Mutating a minibinder against a YlxR domain-containing protein

The target was a YlxR domain-containing protein from Eubacteriales.

Target sequence: MNRNGLRYGGCELQKKIPLRMCVGCREMRPKRELVRVVCSKDGQISVDLTGKAAGRGAYVCPTEECLKKAVKTRALERAFSQKIEPEVFDRLAAQVEHSKTEPQNSAEEKREAVPDSPNSSANNKEG

Starting binder sequence: PLLPPKEFEELMQRFQKEVWELLERNGLESLWGDIQARLDPEDQQPYEEERMERLYREIMEEIRRRIRQQ

Predicted structure:
């Protein structure tokens, strides 16, 4: 019986990271190895570092090469029903490069919000 | 029964490729993000093969319905 509660068996992990296809190179990878690009209802396109941003999502490897392939083959344009302008591509490429230099496995991303109440410490109804 | 990780990856790759090709052939790639999330939900639960095949079939039928509405 394992102490940490993980099931030991033929499967390696009980909690499996979902797989996504990079629309640039068409390779299947664990989601956390890819960057999600999201197009909001307003047509704003950006990198979604949380994986939870609203809008249509598509995944690409975190390289400019795959981002270029996704644009050149029009896979990203078709997934969003929207043209990728050069300045949008430049912004995405910069955001992808930035995401590579920051490890995201920190628990810090959740500490600014309390799960239940937005805690005003003093019953935030204004006081 | 749960699929081993390698067999899950192979099945998911096949299903996603077939779905993408059907969407691409019919100009419906804008459905891709929602469909991909339905095939492999972020809840990270392992899938049984039967459940995955049923989801795939339901999704393909929905896409074909959308094609007829064009």
């Amino acid at each position: 019986m394992n102490r940490n509660g993980l099931r030991y068996g033929g499967c390696e992990l009980q909690k499996k990271i979902p797989l996504r296809m990079c629309v640039g190179c068409r390779e299947m990878r664990p989601k956390r190895e890819l960057v999600r690009v999201v197009c909001s209802k307003d047509g704003q396109i950006s990198v979604d570092l949380t994986g939870k941003a609203a809008g249509r999502g598509a995944y690409v490897c975190p390289t400019e090469e795959c981002l270029k392939k996704a644009v050149k083959t029009r896979a990203l344009e078709r997934a969003f029903s929207q043209k990728i302008e050069p300045e949008v591509f430049d912004r995405l490429a910069a955001q992808v490069e930035h995401s590579k230099t920051e490890p995201q496995n920190s628990a810090e991303e959740k500490r600014e919000a309390v799960p239940d109440s937005p805690n005003s410490s003093a019953n935030n109804k204004e006081g | 029964p749960l699929l081993p990780p390698k067999e899950f990856e192979e099945l998911m790759q096949r299903f996603q490729k077939e779905v993408w090709e059907l969407l691409e052939r019919n100009g419906l790639e804008s459905l891709w993000g929602d469909i991909q999330a339905r095939l492999d939900p972020e809840d990270q639960q392992p899938y049984e093969e039967e459940r995955m095949e049923r989801l795939y079939r339901e999704i393909m039928e929905e896409i074909r319905r959308r094609i007829r509405q064009q």

Every structure and binding effect described here was predicted by computation, not measured.

1. The binder with E29K was predicted to fall far short of the starting design, which served as the first reference. Binder Glu29, in helix 2, had formed a salt bridge with target Arg78, and with lysine there the binder could not be placed reliably. Repulsion between the two positive side chains was the likely cause.

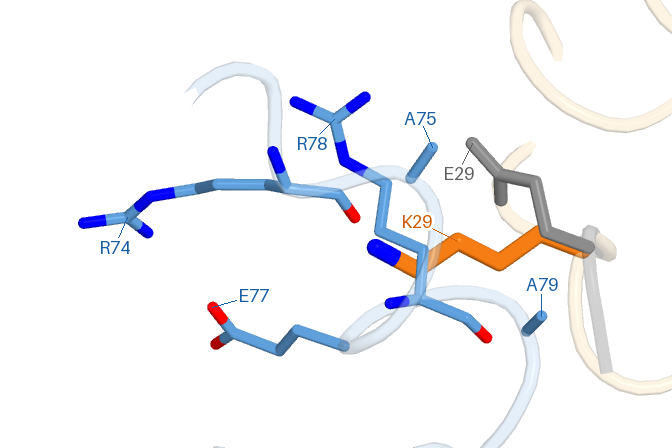
E29K laid onto the reference pose, with the old side chain gray, the new one orange, and target Arg74, Ala75, Glu77, Arg78 and Ala79 blue. Each close-up shows one of several predicted models, with close polar atoms joined by dashes; the description keeps to bonds found in a majority of the models.

2. E24L/E29D in the binder was expected to lower affinity sharply. Binder Glu24, in helix 1, and Glu29 had both paired with target Arg78. With one acid removed and the other shortened, no trustworthy complex emerged, and the two effects could not be separated.

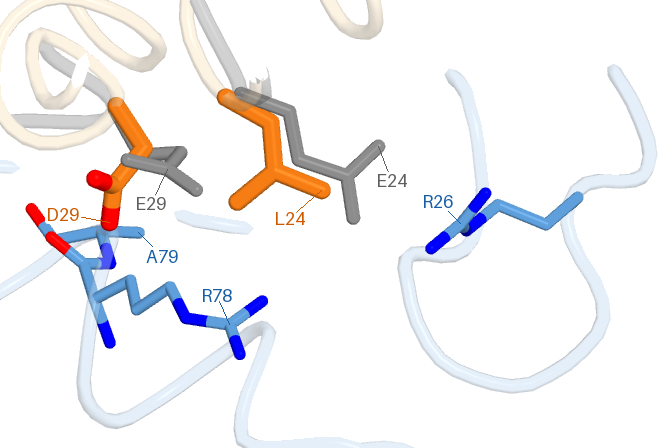
E24L/E29D laid onto the reference pose, near target Arg26, Arg78 and Ala79.

3. Next came Q36A, and predicted binding worsened greatly. Binder Gln36, in helix 2, had rested against target Arg20, whereas the alanine design had no well-defined binding mode. A methyl group was probably too short to stand in for the glutamine side chain.

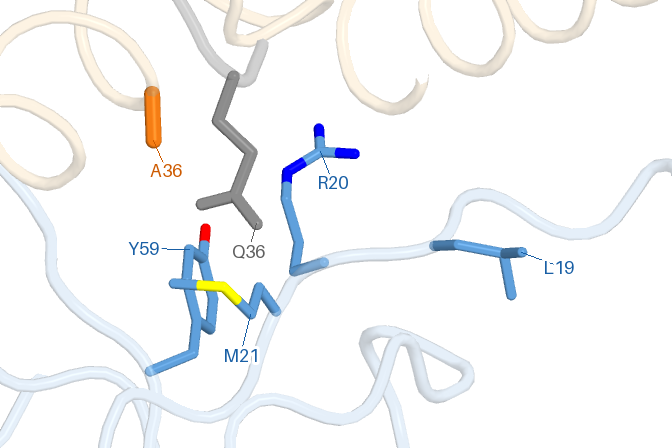
Q36A beside target Leu19, Arg20, Met21 and Tyr59.

4. For the E29M design, the computed verdict was an improved binder. Binder Met29 gave up the salt bridge but still lay against target Arg78. Elsewhere, binder Trp20 gained contact with target Val23, and binder Gln36 gained a hydrogen bond to the backbone of target Met21. Arginine has a hydrocarbon stem as well as a charged tip, which may explain why a flexible, nonpolar neighbor suited it. This design became the reference.

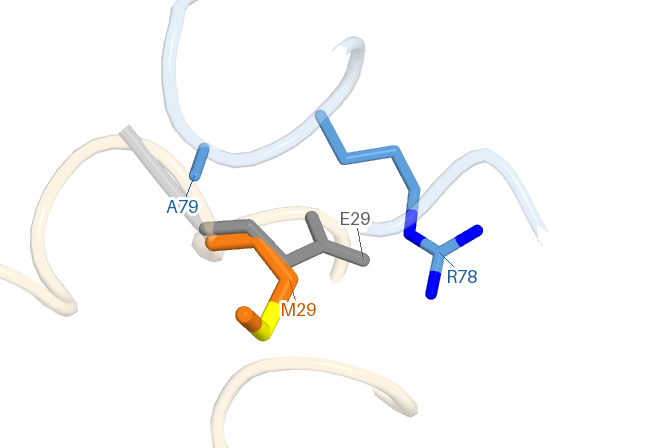
E29M beside target Arg78 and Ala79.

5. Under W20M/Q36M, predicted affinity dropped steeply. Binder Trp20, in helix 1, had contacted target Val23, Arg26 and Ala75, while binder Gln36 had touched target Arg20 and hydrogen-bonded to the backbone of target Met21. The new design's placement was uncertain. Methionine offers neither a broad ring nor a polar amide, so either loss could have mattered.

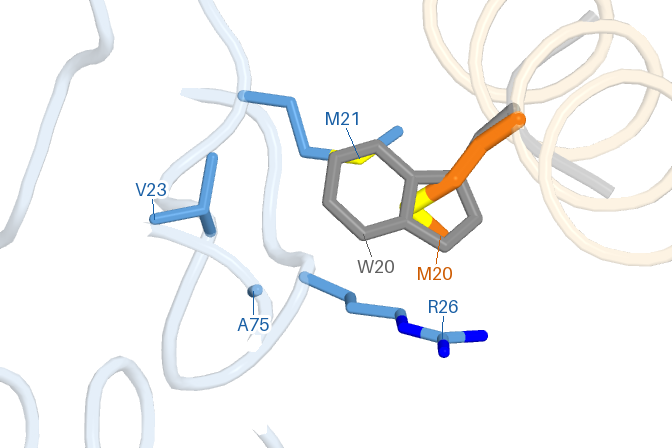
W20M laid onto the reference pose, among target Met21, Val23, Arg26 and Ala75.

6. The binder with Q16E was predicted to underperform the reference by a wide margin. Binder Gln16, in helix 1, had leaned on target Met28, and the glutamate design gave no dependable pose. Since the two side chains are nearly the same size, the result suggested a cost for putting charge beside a nonpolar surface.

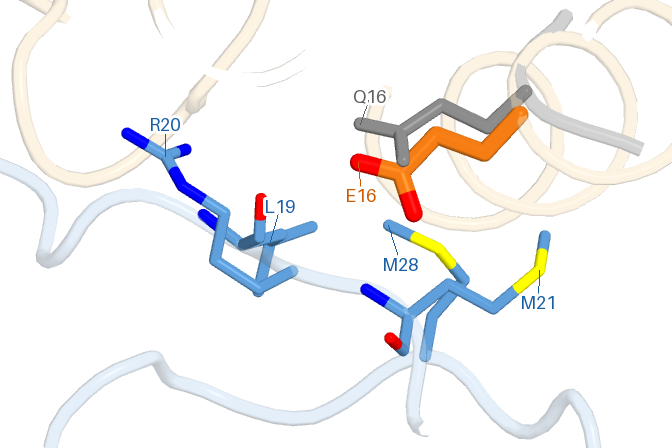
Q16E laid onto the reference pose, near target Leu19, Arg20, Met21 and Met28.

7. W20M/M29L in the binder was expected to weaken affinity greatly. It replaced the ring that met target Val23, Arg26 and Ala75 and the methionine that met target Arg78, leaving the complex unresolved. A second loss involving W20M cast suspicion on that mutation, although it was not tested alone.

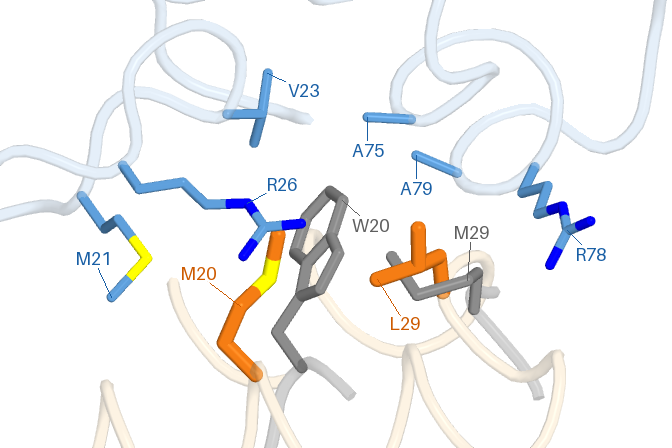
W20M/M29L with target Met21, Val23, Arg26, Ala75, Arg78 and Ala79.

8. In the case of D40K, modelled binding became much worse. Binder Asp40, in helix 2, had formed a salt bridge with target Lys16, touched target Pro18, and made backbone-mediated hydrogen bonds with target Leu19 and Arg20. No reliable arrangement was found with lysine, plausibly because it brought positive charge into an already basic patch.

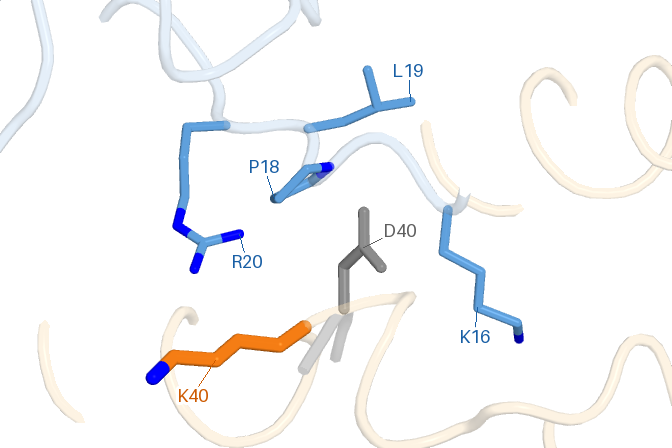
D40K beside target Lys16, Pro18, Leu19 and Arg20.

9. The prediction for the E9N design was a better binder. Binder Asn9, in helix 1, touched target Leu19 as the glutamate had, but the pose shifted. Binder Lys17, Trp32 and Leu39 gained contacts with target Met21, Val23 and Arg20, respectively. Binder Gln36 lost its hold on target Arg20 and Met21, and binder Asp40 lost its salt bridge to target Lys16. A smaller, neutral residue may have suited the leucine better, though the gain could also have come from the rearrangement. The reference now carried E9N/E29M.

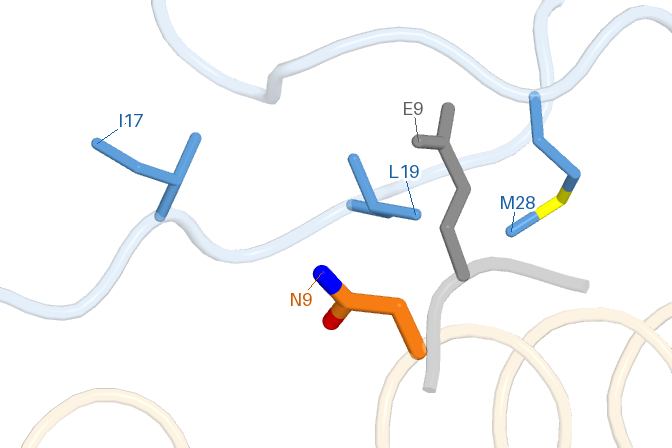
E9N beside target Ile17, Leu19 and Met28.

10. Under P5N, predicted affinity held roughly steady. Binder Pro5, in helix 1, had made no consistent contact, whereas asparagine hydrogen-bonded to the target backbone at Gln14 and Lys15 and touched target Gln14 and Lys16. Binder Gln16 also reached target Arg20, but binder Tyr47 lost its hydrogen bond to the backbone of target Ile17. The gains and the loss may have cancelled, and the mutation was not kept.

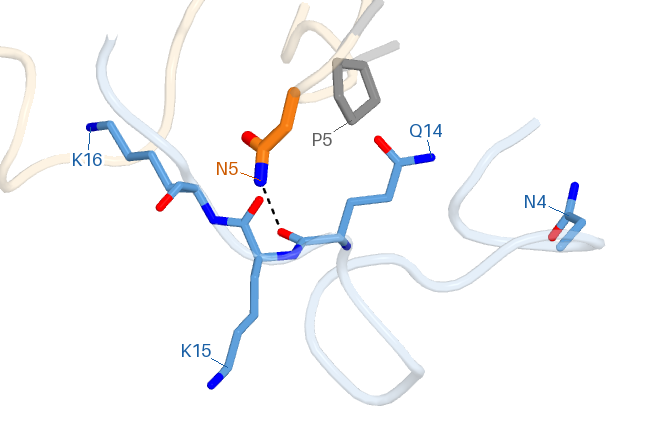
P5N with target Asn4, Gln14, Lys15 and Lys16.

11. The binder with G33Q was predicted to bind far more weakly than the reference. Binder Gly33, in helix 2, had only grazed target Gly57. Glutamine pressed against target Arg56 and Gly57 and hydrogen-bonded to the latter's backbone, and the binder moved. Binder Gln36 and Asp40 regained some earlier contacts, but binder Ser30 lost its backbone hydrogen bond with target Arg78, and binder Trp32 and Leu39 parted from target Val23 and Arg20. The added bulk seemed to push the helix out of a better position.

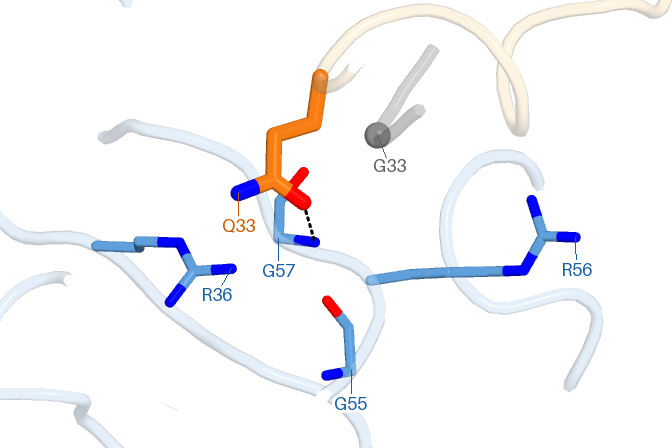
G33Q beside target Arg36, Gly55, Arg56 and Gly57.

12. E42Q in the binder was expected to reduce affinity severely. Binder Glu42, in helix 2, had hydrogen-bonded to target Lys16 through its own backbone, which glutamine could also do, so that contact did not explain why the pose became uncertain. Losing a negative charge near a basic target surface was one possible reason.

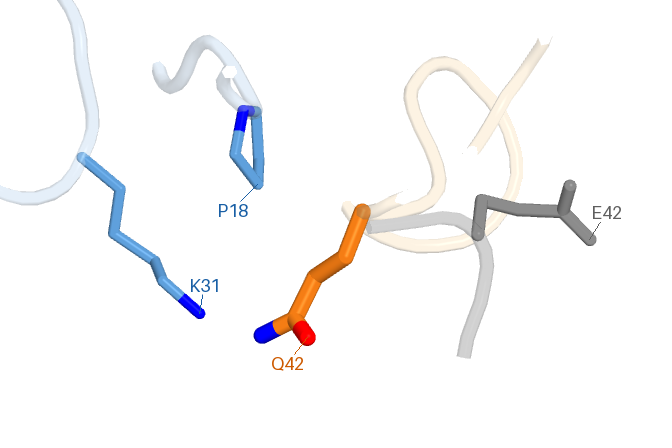
E42Q near target Pro18 and Lys31.

13. The next mutation was G33R, with which computed binding deteriorated badly. Where the binder's glycine had just brushed target Gly57, arginine left no credible complex. As with glutamine, lack of room was a reasonable inference, perhaps compounded by repulsion from nearby target arginines.

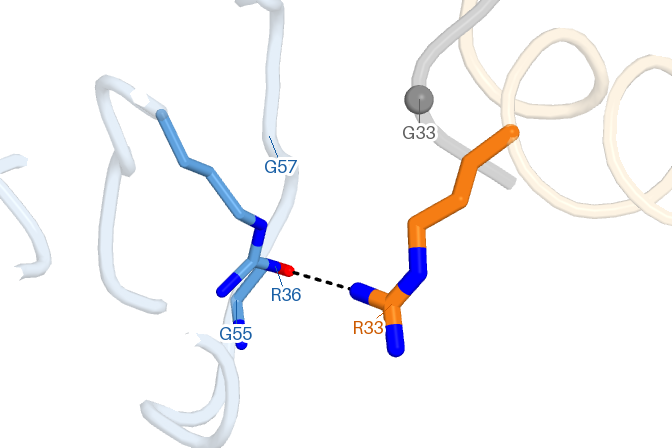
G33R beside target Arg36, Gly55 and Gly57.

14. For the Q16K design, the predicted verdict was a heavily impaired binder. In the reference, binder Gln16 touched target Met28 and hydrogen-bonded to the backbone of target Leu19. The lysine design could not be positioned with any certainty. Charges of both signs had now fared poorly here, which suggested that the site preferred a neutral side chain.

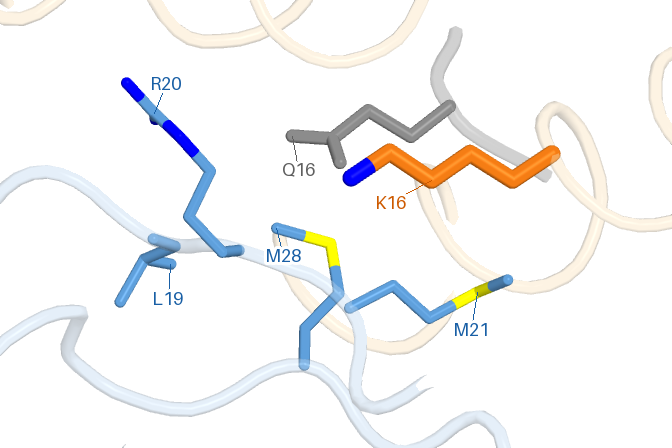
Q16K near target Leu19, Arg20, Met21 and Met28.

15. Under D40H/Q45E, modelled affinity fell a long way. Binder Asp40 had formed salt bridges with target Arg20 and Lys31. Histidine instead lay against target Arg20 and Met28 and hydrogen-bonded to that arginine through its own backbone. In the binder's loop, Gln45 had used its backbone to hydrogen-bond to target Lys16, while Glu45 scarcely reached target Gln14. The pose changed, bringing binder Glu24 against target Arg78 but breaking contacts made by binder Ser30, Leu39 and Glu42. The lost salt bridges were a plausible cause, though neither mutation was isolated.

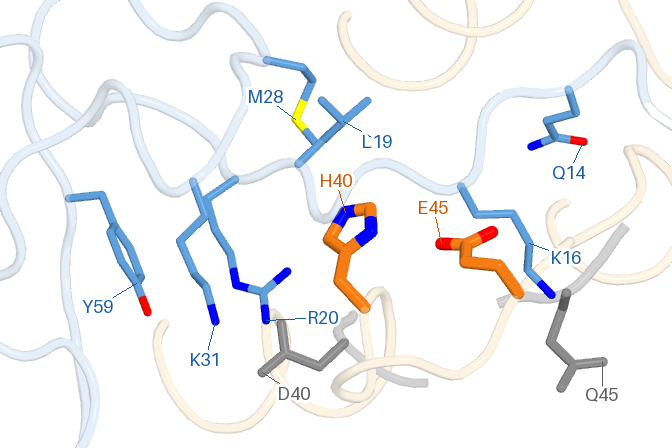
D40H/Q45E with target Gln14, Lys16, Leu19, Arg20, Met28, Lys31 and Tyr59.

16. The binder with Q13V/L39A was predicted to outbind the reference. Binder Val13, in helix 1, kept the glutamine's contact with target Met28. In helix 2, binder Leu39 had met target Arg20 through packing and a backbone hydrogen bond, whereas alanine made only glancing contact. Binder Lys17 also left target Met21. Valine may have been a better nonpolar partner for methionine, but the contacts did not explain the gain, and neither mutation could be credited alone. Both joined E9N/E29M in the reference.

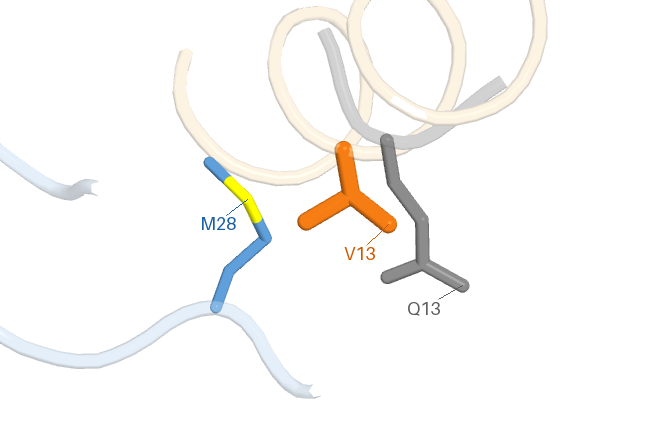
Q13V beside target Met28.

17. D40S in the binder was expected to lower affinity greatly. The salt bridge from binder Asp40 to target Arg20 dwindled to a faint touch, and a new contact between binder Pro5 and target Gln14 did not compensate. Because serine adds neither bulk nor positive charge, this design pointed to the carboxylate itself as the useful feature.

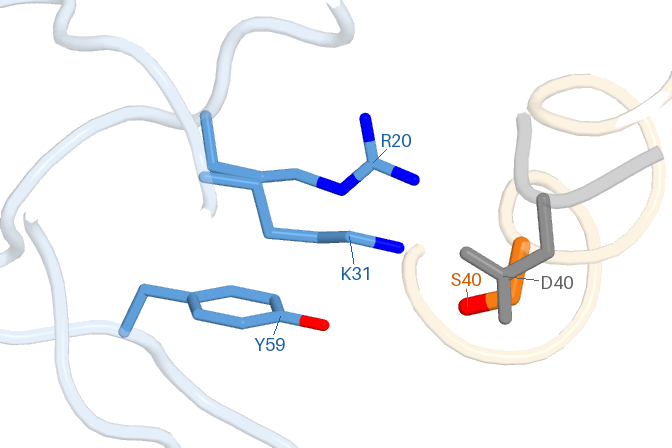
D40S near target Arg20, Lys31 and Tyr59.

18. As for F8Y, predicted binding stayed about the same. Binder Phe8, in helix 1, had lain against target Lys16, and tyrosine kept that contact while adding a hydrogen bond to it. The new bond may have done little more than replace bonds to water. The reference kept phenylalanine.

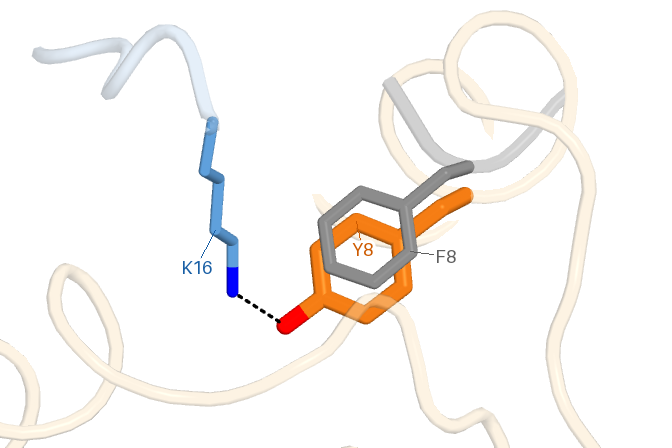
F8Y beside target Lys16.

19. The computed verdict on the P5N/Q16E design was a much poorer binder. Neither proline nor asparagine at binder position 5 made a lasting contact this time. Binder Glu16 touched target Met21 as well as Met28, the pose shifted, and binder Tyr47 lost its hydrogen bond to the backbone of target Ile17. On earlier references, P5N alone had changed little and Q16E alone had been very costly, so a charge beside the methionines was the likelier cause.

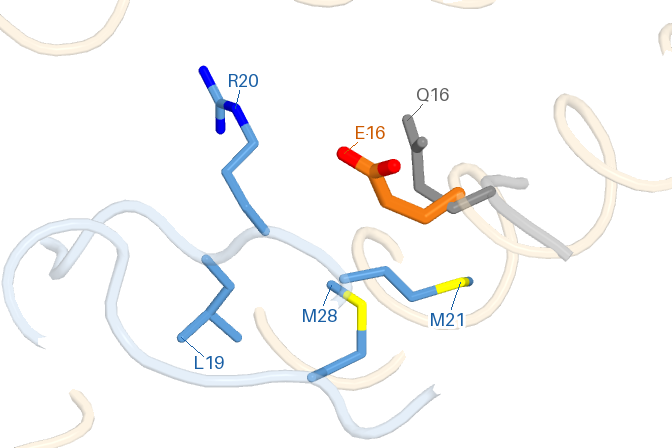
Q16E with target Leu19, Arg20, Met21 and Met28.

The best design overall was design 16, carrying E9N/Q13V/E29M/L39A. It was predicted to bind far better than the starting binder, and its interface was modelled with confidence.

Final binder sequence: PLLPPKEFNELMVRFQKEVWELLERNGLMSLWGDIQARADPEDQQPYEEERMERLYREIMEEIRRRIRQQ

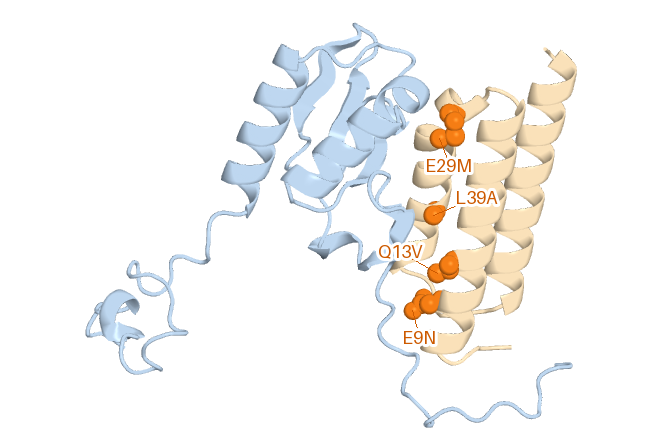
The whole final complex, with the target pale blue, the binder pale orange, and the side chains that differ from the start shown as orange spheres.

The predictions favored a binder that met the target's nonpolar patch with uncharged side chains. Binder Asn9 lay on target Leu19, binder Val13 and Gln16 on target Met28, and binder Trp20 and Trp32 on target Met21, with Trp20 also reaching target Val23 and Arg26. The case for a neutral amide at binder positions 9 and 16 came from single mutations, while that for Val13, the large ring at 20 and the small Ala39 came only from paired ones.

Around that patch, the predictions favored acids facing the target's basic residues. Binder Asp40 paired with target Arg20, binder Asp43 with target Arg20 and Lys31, and binder Glu24 with target Arg78. Binder Glu42 was also worth keeping, though at position 29 methionine was preferred to a salt-bridging glutamate. Aromatic binder residues Phe8 and Tyr47 lay against target Lys16, and binder Ser30 and Tyr47 hydrogen-bonded to the target backbone at Arg78 and Ile17, respectively.

In the binder, the predictions disfavored lysine at 29, either charge at 16, a bulky replacement for Gly33, loss of the acid at 40 or 42 and, at least in the starting pose, trimming Gln36 to alanine. An added hydrogen bond was not enough to make a mutation favorable, as positions 5, 8 and 33 showed.